The target was holo-[acyl-carrier-protein] synthase from Actinomycetota.

Target sequence: MSAIGLDLLEIDRLERALERRPRLAQRLFTDAERAYAASKARPAQHLAARFCAKEAVAKALRLQAWSWQDIEVVGGPDGARVVLRGGLAGLGADVDVSLTHSRGMAGAVALVR

Starting antibody Fv, numbered sequentially along each chain: VH: EVQLVESGGGLVQPGGSLKLSCAASGFDDDDYYMNWVRQAPGKGLEWVARIKNELQSYDTYYADSVKDRFTISRDDSKNTAYLQMNNLKTEDTAVYYCAREEFFPPYGMAYWGQGTLVTVSS VL: QTVVTQEPSLTVSPGGTVTLTCGSSTGAITQGSNANWVQQKPGQAPRGLIGSVTNRFSGTPARFSGSLLGGKAALTLSGVQPEDEAEYYCLLLHNNLWVFGGGTKLTVL

Structure prediction before any mutation:
Amino acid sequence: MSAIGLDLLEIDRLERALERRPRLAQRLFTDAERAYAASKARPAQHLAARFCAKEAVAKALRLQAWSWQDIEVVGGPDGARVVLRGGLAGLGADVDVSLTHSRGMAGAVALVR
Amino acid sequence: EVQLVESGGGLVQPGGSLKLSCAASGFDDDDYYMNWVRQAPGKGLEWVARIKNELQSYDTYYADSVKDRFTISRDDSKNTAYLQMNNLKTEDTAVYYCAREEFFPPYGMAYWGQGTLVTVSS
Amino acid sequence: QTVVTQEPSLTVSPGGTVTLTCGSSTGAITQGSNANWVQQKPGQAPRGLIGSVTNRFSGTPARFSGSLLGGKAALTLSGVQPEDEAEYYCLLLHNNLWVFGGGTKLTVL
């Protein structure tokens, strides 16, 4: 059955959380995701969009527990995709994502085919 | 060493109010959600309320039995969570535990306080 | 309303192996579920043992393992010790709400 997940996040909320919790970025994002965001002029909006993508995927798959590291956003703005890893790899799910950010907000939608 | 300490329990008449506190200390900077769980004398554990973190907008959830009477909150500057209990009933008599829910794997209620007793009796 | 079902009581000899189960009225428990196991000894506060169905929390002895068994969450104790005598609660997260089972009283004889 097809399912959709959506998430929105204020970029400043992510920034405040990361400042308050020094290791949060390492726990939420893969090394590759952080490296991608760090290469951009405004890293926070790219991290926020990736957070939203992970949330949207989890909602679409109806997960009650999952590791943030096991939902990885790969690729750039025109070709972002999600790779399910670790405990999620066995689900065999085909999930499409679309990420965006505008002004102070980030968002993502996920579609399970 | 990690520690959760509940306080604020006591004897109260039906219809009264109490505010419980759960002070956390000794934990790493890792984020968390907080839960209140109660245990009536001789009974099992009953989940009461849950509050998420700043990243999740501090969203709150309640058991049906306490909805509209209890309010969970937290103050991250004090590493403290609260449970405001209004319009207390005799069936609310229990030991109240706070339980720290891990935001990162392994997920769940890993750490518990020692509990504070609330007695609702006329 | 979600109902979580556990055996009311089980008995095991020291050194033996016992498996406790946890079922949900909402359907089969899967690896994507958030099933936990909590231990409570008489007169003591609860202690978290297992999160995310299979993962031991820090400090949980290796003789405790979590798994899936026929659509239920399972807690297996191998090489049971006398101090394992306790009540064991399963709890499930469903739509952001936690639900506890009734608990299994484990007797070690």

All structures and outcomes were computed rather than measured, with each effect judged by comparing predicted interfaces.

## Variant 1

Heavy-chain F104E + light-chain G32S ranked lower than the starting design, which remained the current lead. In CDR-H3, F104 had nestled among target L24, R27, L28 and W68. Glutamate formed a salt bridge with R27 but lost the hydrophobic partners. In CDR-L1, serine gave up the backbone hydrogen bonds that glycine had made with target Q64 and A65. Either loss could have caused the drop.

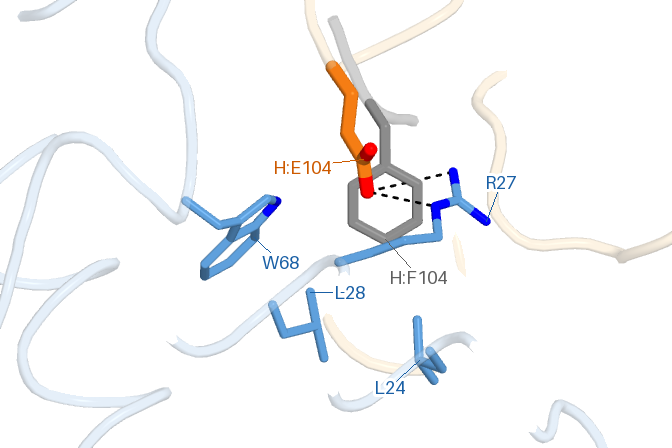
Heavy-chain F104E, with the old side chain in gray, the new one in orange, and target L24, R27, L28 and W68 in blue. Here and below, any dashes link polar atoms that lie close in one sampled model; the text follows the consensus of the predictions, so the two can differ.

## Variant 2

Heavy-chain Y107D scored about level with the current lead and was not kept. The CDR-H3 tyrosine had lain along target A65, W66 and S67 and hydrogen-bonded to the W66 backbone, whereas aspartate made no lasting contact. The contacts did not explain why this cost so little.

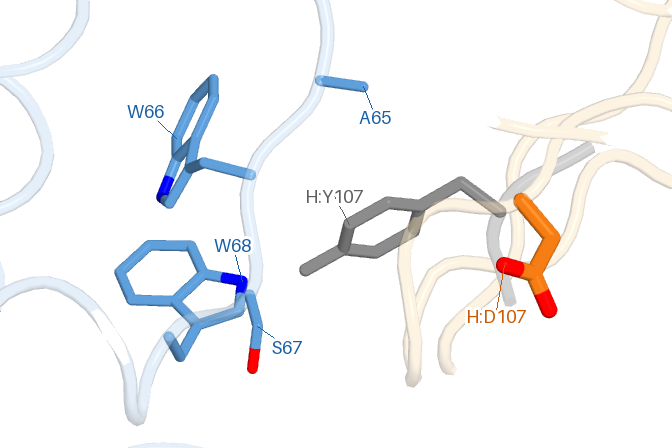
Heavy-chain Y107D beside target A65, W66, S67 and W68.

## Variant 3

With light-chain G32Y, the modelled interaction got stronger, and this variant became the current lead. The backbone hydrogen bonds to target Q64 and A65 survived, while the new ring reached target L63, L88 and L91. Covering these leucines probably added hydrophobic burial without disturbing the backbone pairing. Heavy-chain D30 also gained a salt bridge with target R20.

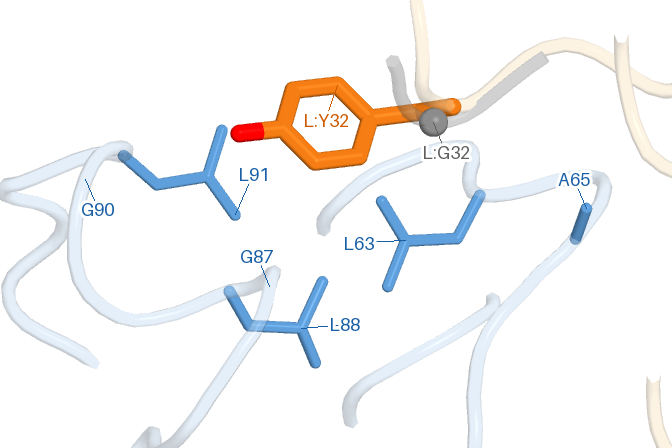
Light-chain G32Y with target L63, A65, L88 and L91.

## Variant 4

Heavy-chain F104V + light-chain S33V scored below the current lead and was dropped. Heavy-chain V104 retained only target R27, apparently being too short to reach L24, L28 and W68. Light-chain position 33 merely grazed the target before and after, although neighboring Y32 lost target L63. The missing phenylalanine ring was the likelier cause, but the edits were not separated.

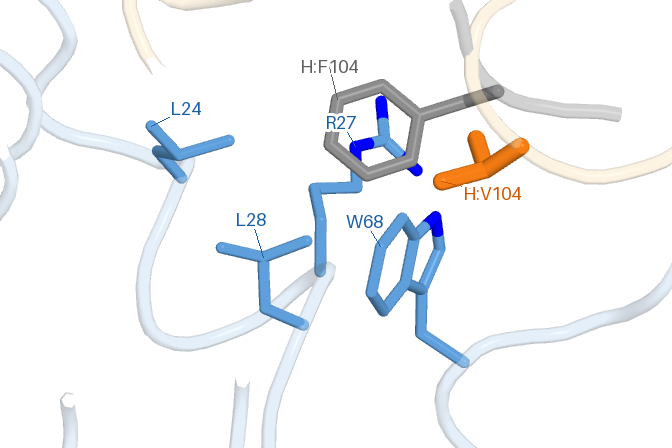
Heavy-chain F104V among target L24, R27, L28 and W68.

## Variant 5

Heavy-chain D31Y + Y107R ranked higher, and both edits passed into the current lead. In CDR-H1, position 31 stayed against target R21 but traded its salt bridge for contact with target L24. Heavy-chain R107 preserved the tyrosine's contacts with target A65 and W66, including the hydrogen bond to the W66 backbone. Extra nonpolar contact at L24 plausibly helped, though neither edit could be credited alone.

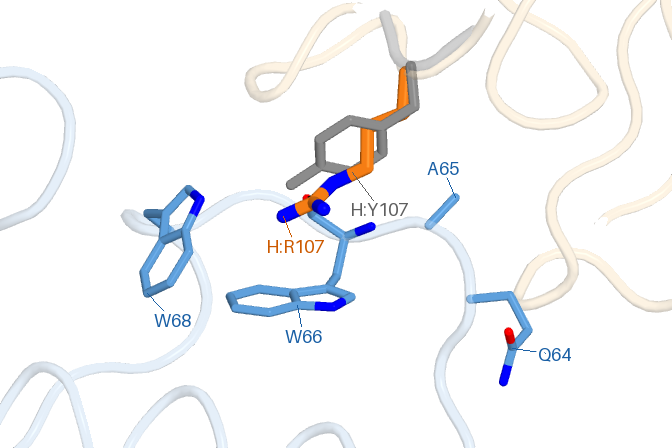
Heavy-chain Y107R alongside target Q64, A65, W66 and W68.

## Variant 6

The modelled interaction got far weaker with heavy-chain L55Y + R107F, so the current lead stood. In CDR-H2, L55 had fitted against target R13, L14, A17 and F51. Tyrosine kept only A17 and F51, perhaps being too bulky to sit as leucine had. Heavy-chain F107, lacking a side-chain donor, lost the hydrogen bond to target W66. Heavy-chain F103 also came away from target L28 and W68, suggesting a wider disturbance.

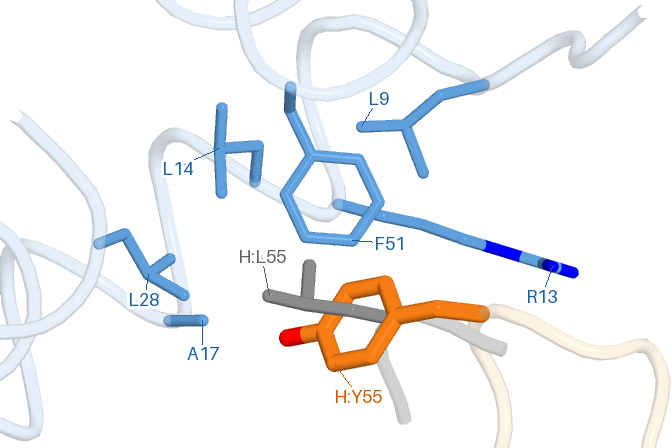
Heavy-chain L55Y with target R13, L14, A17 and F51.

## Variant 7

Light-chain Y32D + N34F ranked far lower and was discarded. Aspartate lost the target's L63, L88 and L91 patch, a poor setting for a charge, along with the backbone pairing to Q64 and A65. Light-chain F34 still met target A65 but could not replace asparagine's hydrogen bond to the Q64 backbone. Together, the edits appeared to undo most of the CDR-L1 attachment.

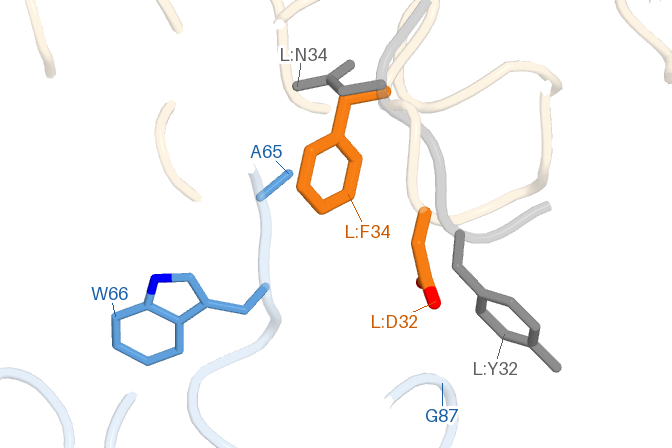
Light-chain Y32D + N34F near target A65, W66 and G87, with the old binder overlaid on the new pose.

## Variant 8

Heavy-chain F104Y + light-chain S52F scored below the current lead, and neither edit was retained. Heavy-chain Y104 held target L24, R27 and L28 but lost W68, possibly because its hydroxyl suited this largely nonpolar site poorly. In CDR-L2, F52 settled against target A65 and W66, where serine had only brushed A65. However, light-chain Y32 lost target L91, so either edit might have been responsible.

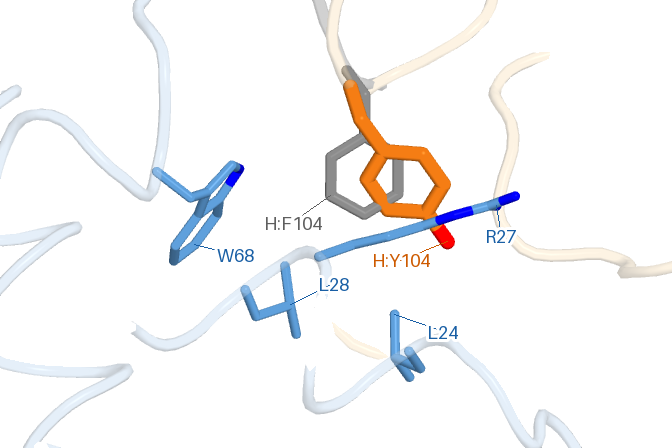
Heavy-chain F104Y amid target L24, R27, L28 and W68.

## Variant 9

Heavy-chain Q56V left the modelled interaction essentially unchanged and was not adopted. This CDR-H2 position exchanged a hydrogen bond with target E55 for nonpolar contact with F51, while heavy-chain L55 lost target A17. The gain and losses may have cancelled out.

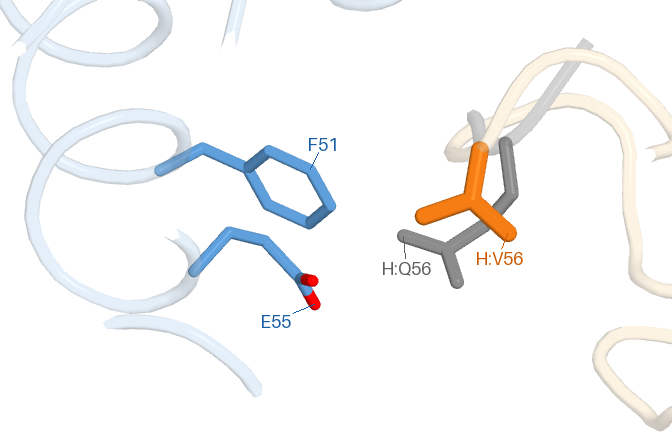
Heavy-chain Q56V next to target F51 and E55.

## Variant 10

Heavy-chain Y58W + light-chain S33L ranked about even with the current lead, which stayed in place. In CDR-H2, tryptophan only skimmed target R13, where tyrosine had made no stable contact. Light-chain L33 met target Q64 more fully than serine had, and hydrogen bonds appeared elsewhere. Heavy-chain L55 and R107 lost target A17 and A65, respectively, perhaps offsetting those additions.

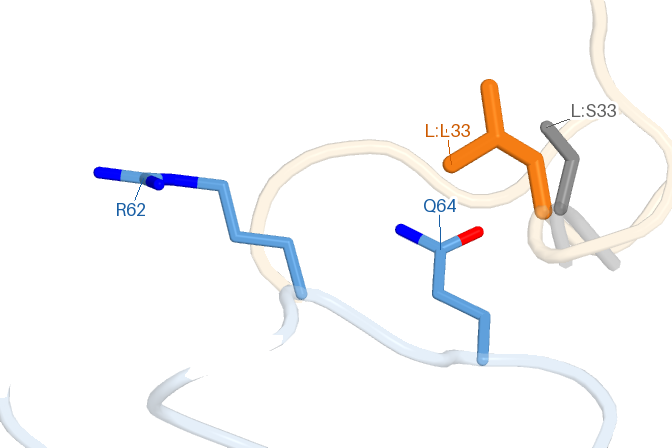
Light-chain S33L near target R62 and Q64.

## Variant 11

Heavy-chain Y31L + Y33L scored above the current lead and replaced it. In CDR-H1, L31 contacted target R21 and L24 just as tyrosine had, and position 33 had no persistent target partner in either form. Heavy-chain F103 shifted from target L28 to F51, and heavy-chain Q56 lost its hydrogen bond to target E55. The smaller side chains may have let the loops settle differently, but the contacts offered no clear explanation.

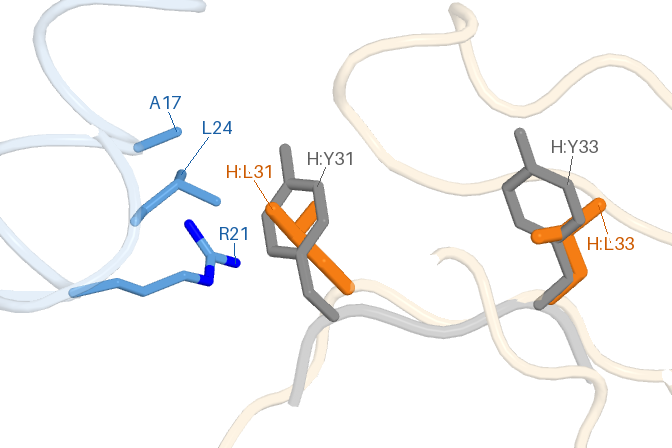
Heavy-chain Y31L + Y33L with target A17, R21 and L24.

## Variant 12

With heavy-chain F104D + light-chain N34T, the modelled interaction got much weaker, and the pair was set aside. Aspartate formed a salt bridge with target R27 and still touched W68, but lost L24 and L28. As with glutamate earlier, an ion pair seemed a poor substitute for covering these leucines. Threonine stayed against target Q64 and A65 without asparagine's hydrogen bond, and heavy-chain R107 lost target W66, so several losses could have contributed.

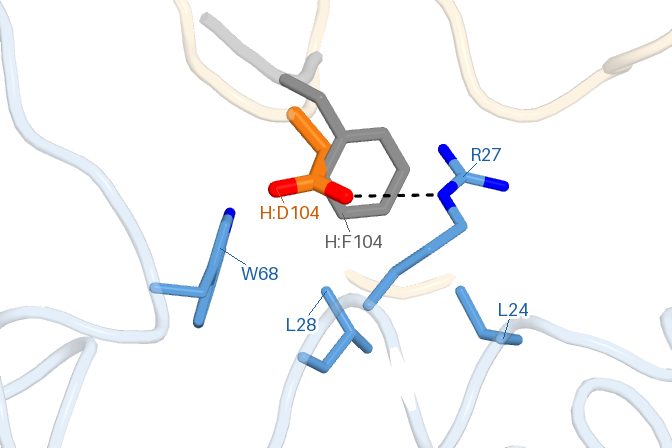
Heavy-chain F104D beside target L24, R27, L28 and W68.

## Variant 13

Heavy-chain M109I + light-chain N55S scored on a par with the current lead and was not carried forward. These positions, in CDR-H3 and CDR-L2 respectively, made no sustained target contact before or after, which probably explained their tolerance.

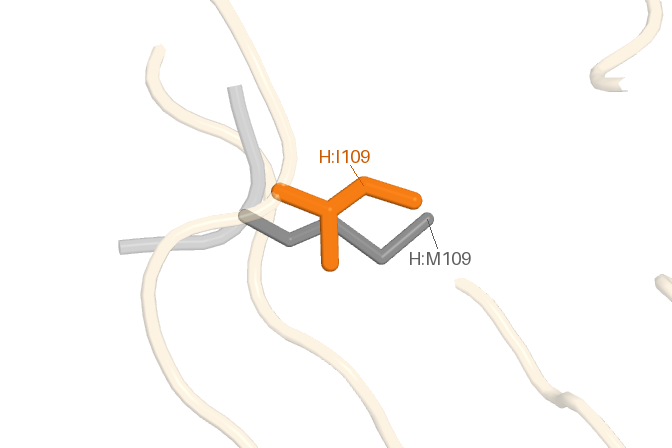
Heavy-chain M109I, with no target residue near enough to show.

## Variant 14

Heavy-chain R107Y + light-chain Y32G, both returns to starting residues, ranked far lower and left the current lead in place. Heavy-chain Y107 reproduced arginine's contacts with target A65 and W66. Light-chain G32 kept the backbone pairing but no longer covered target L63, L88 and L91. Given the isolated gain in variant 3, losing that ring probably accounted for much of the fall.

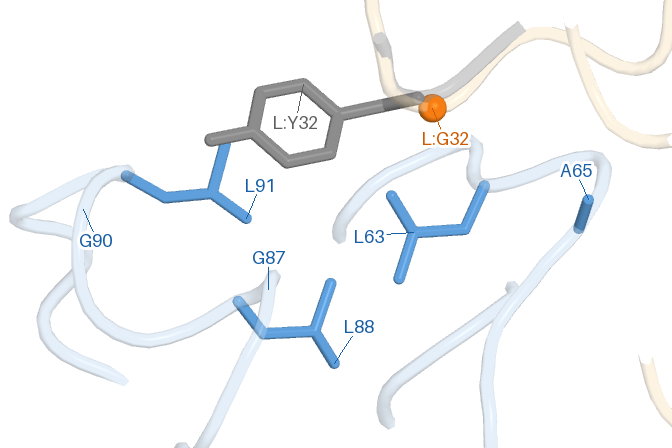
Light-chain Y32G alongside target L63, A65, L88 and L91.

## Final design

Variant 11 was the best overall and ranked far higher than the start, with a confidently predicted interface. Its net edits were heavy-chain D31L + Y33L + Y107R and light-chain G32Y.

Final sequence: VH: EVQLVESGGGLVQPGGSLKLSCAASGFDDDLYLMNWVRQAPGKGLEWVARIKNELQSYDTYYADSVKDRFTISRDDSKNTAYLQMNNLKTEDTAVYYCAREEFFPPRGMAYWGQGTLVTVSS VL: QTVVTQEPSLTVSPGGTVTLTCGSSTGAITQYSNANWVQQKPGQAPRGLIGSVTNRFSGTPARFSGSLLGGKAALTLSGVQPEDEAEYYCLLLHNNLWVFGGGTKLTVL

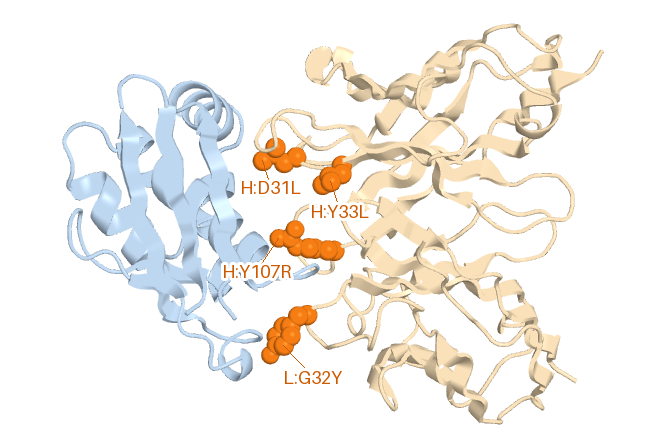
The whole final complex, with the target in pale blue, the binder in pale orange and side chains that differ from the start as orange spheres.

## What the predictions favored

The predictions favored covering the target's hydrophobic patches while hydrogen-bonding to the backbone of its Q64–W66 loop. Light-chain Y32 did both and was the only improvement isolated by a single edit. Heavy-chain position 104 did best as phenylalanine against target L24, R27, L28 and W68. Paired edits also supported leucine at heavy-chain 55 against target L14 and F51, a nonpolar side chain at heavy-chain 31 beside target L24, and asparagine at light-chain 34 for the target Q64 backbone. Heavy-chain R107 bonded to the target W66 backbone, though the neutral aspartate variant suggested that this bond was dispensable.

The changes to avoid were acidic, smaller or hydroxyl-bearing replacements for heavy-chain F104, a bulky ring at heavy-chain 55, and loss of the light-chain Y32 ring or N34 hydrogen bond, although each was seen only alongside another edit. Acidic heavy-chain D29, D30 and E54 complemented target R21 and R27 in the final design, but the predictions did not favor variants that gained a salt bridge at the expense of hydrophobic contact.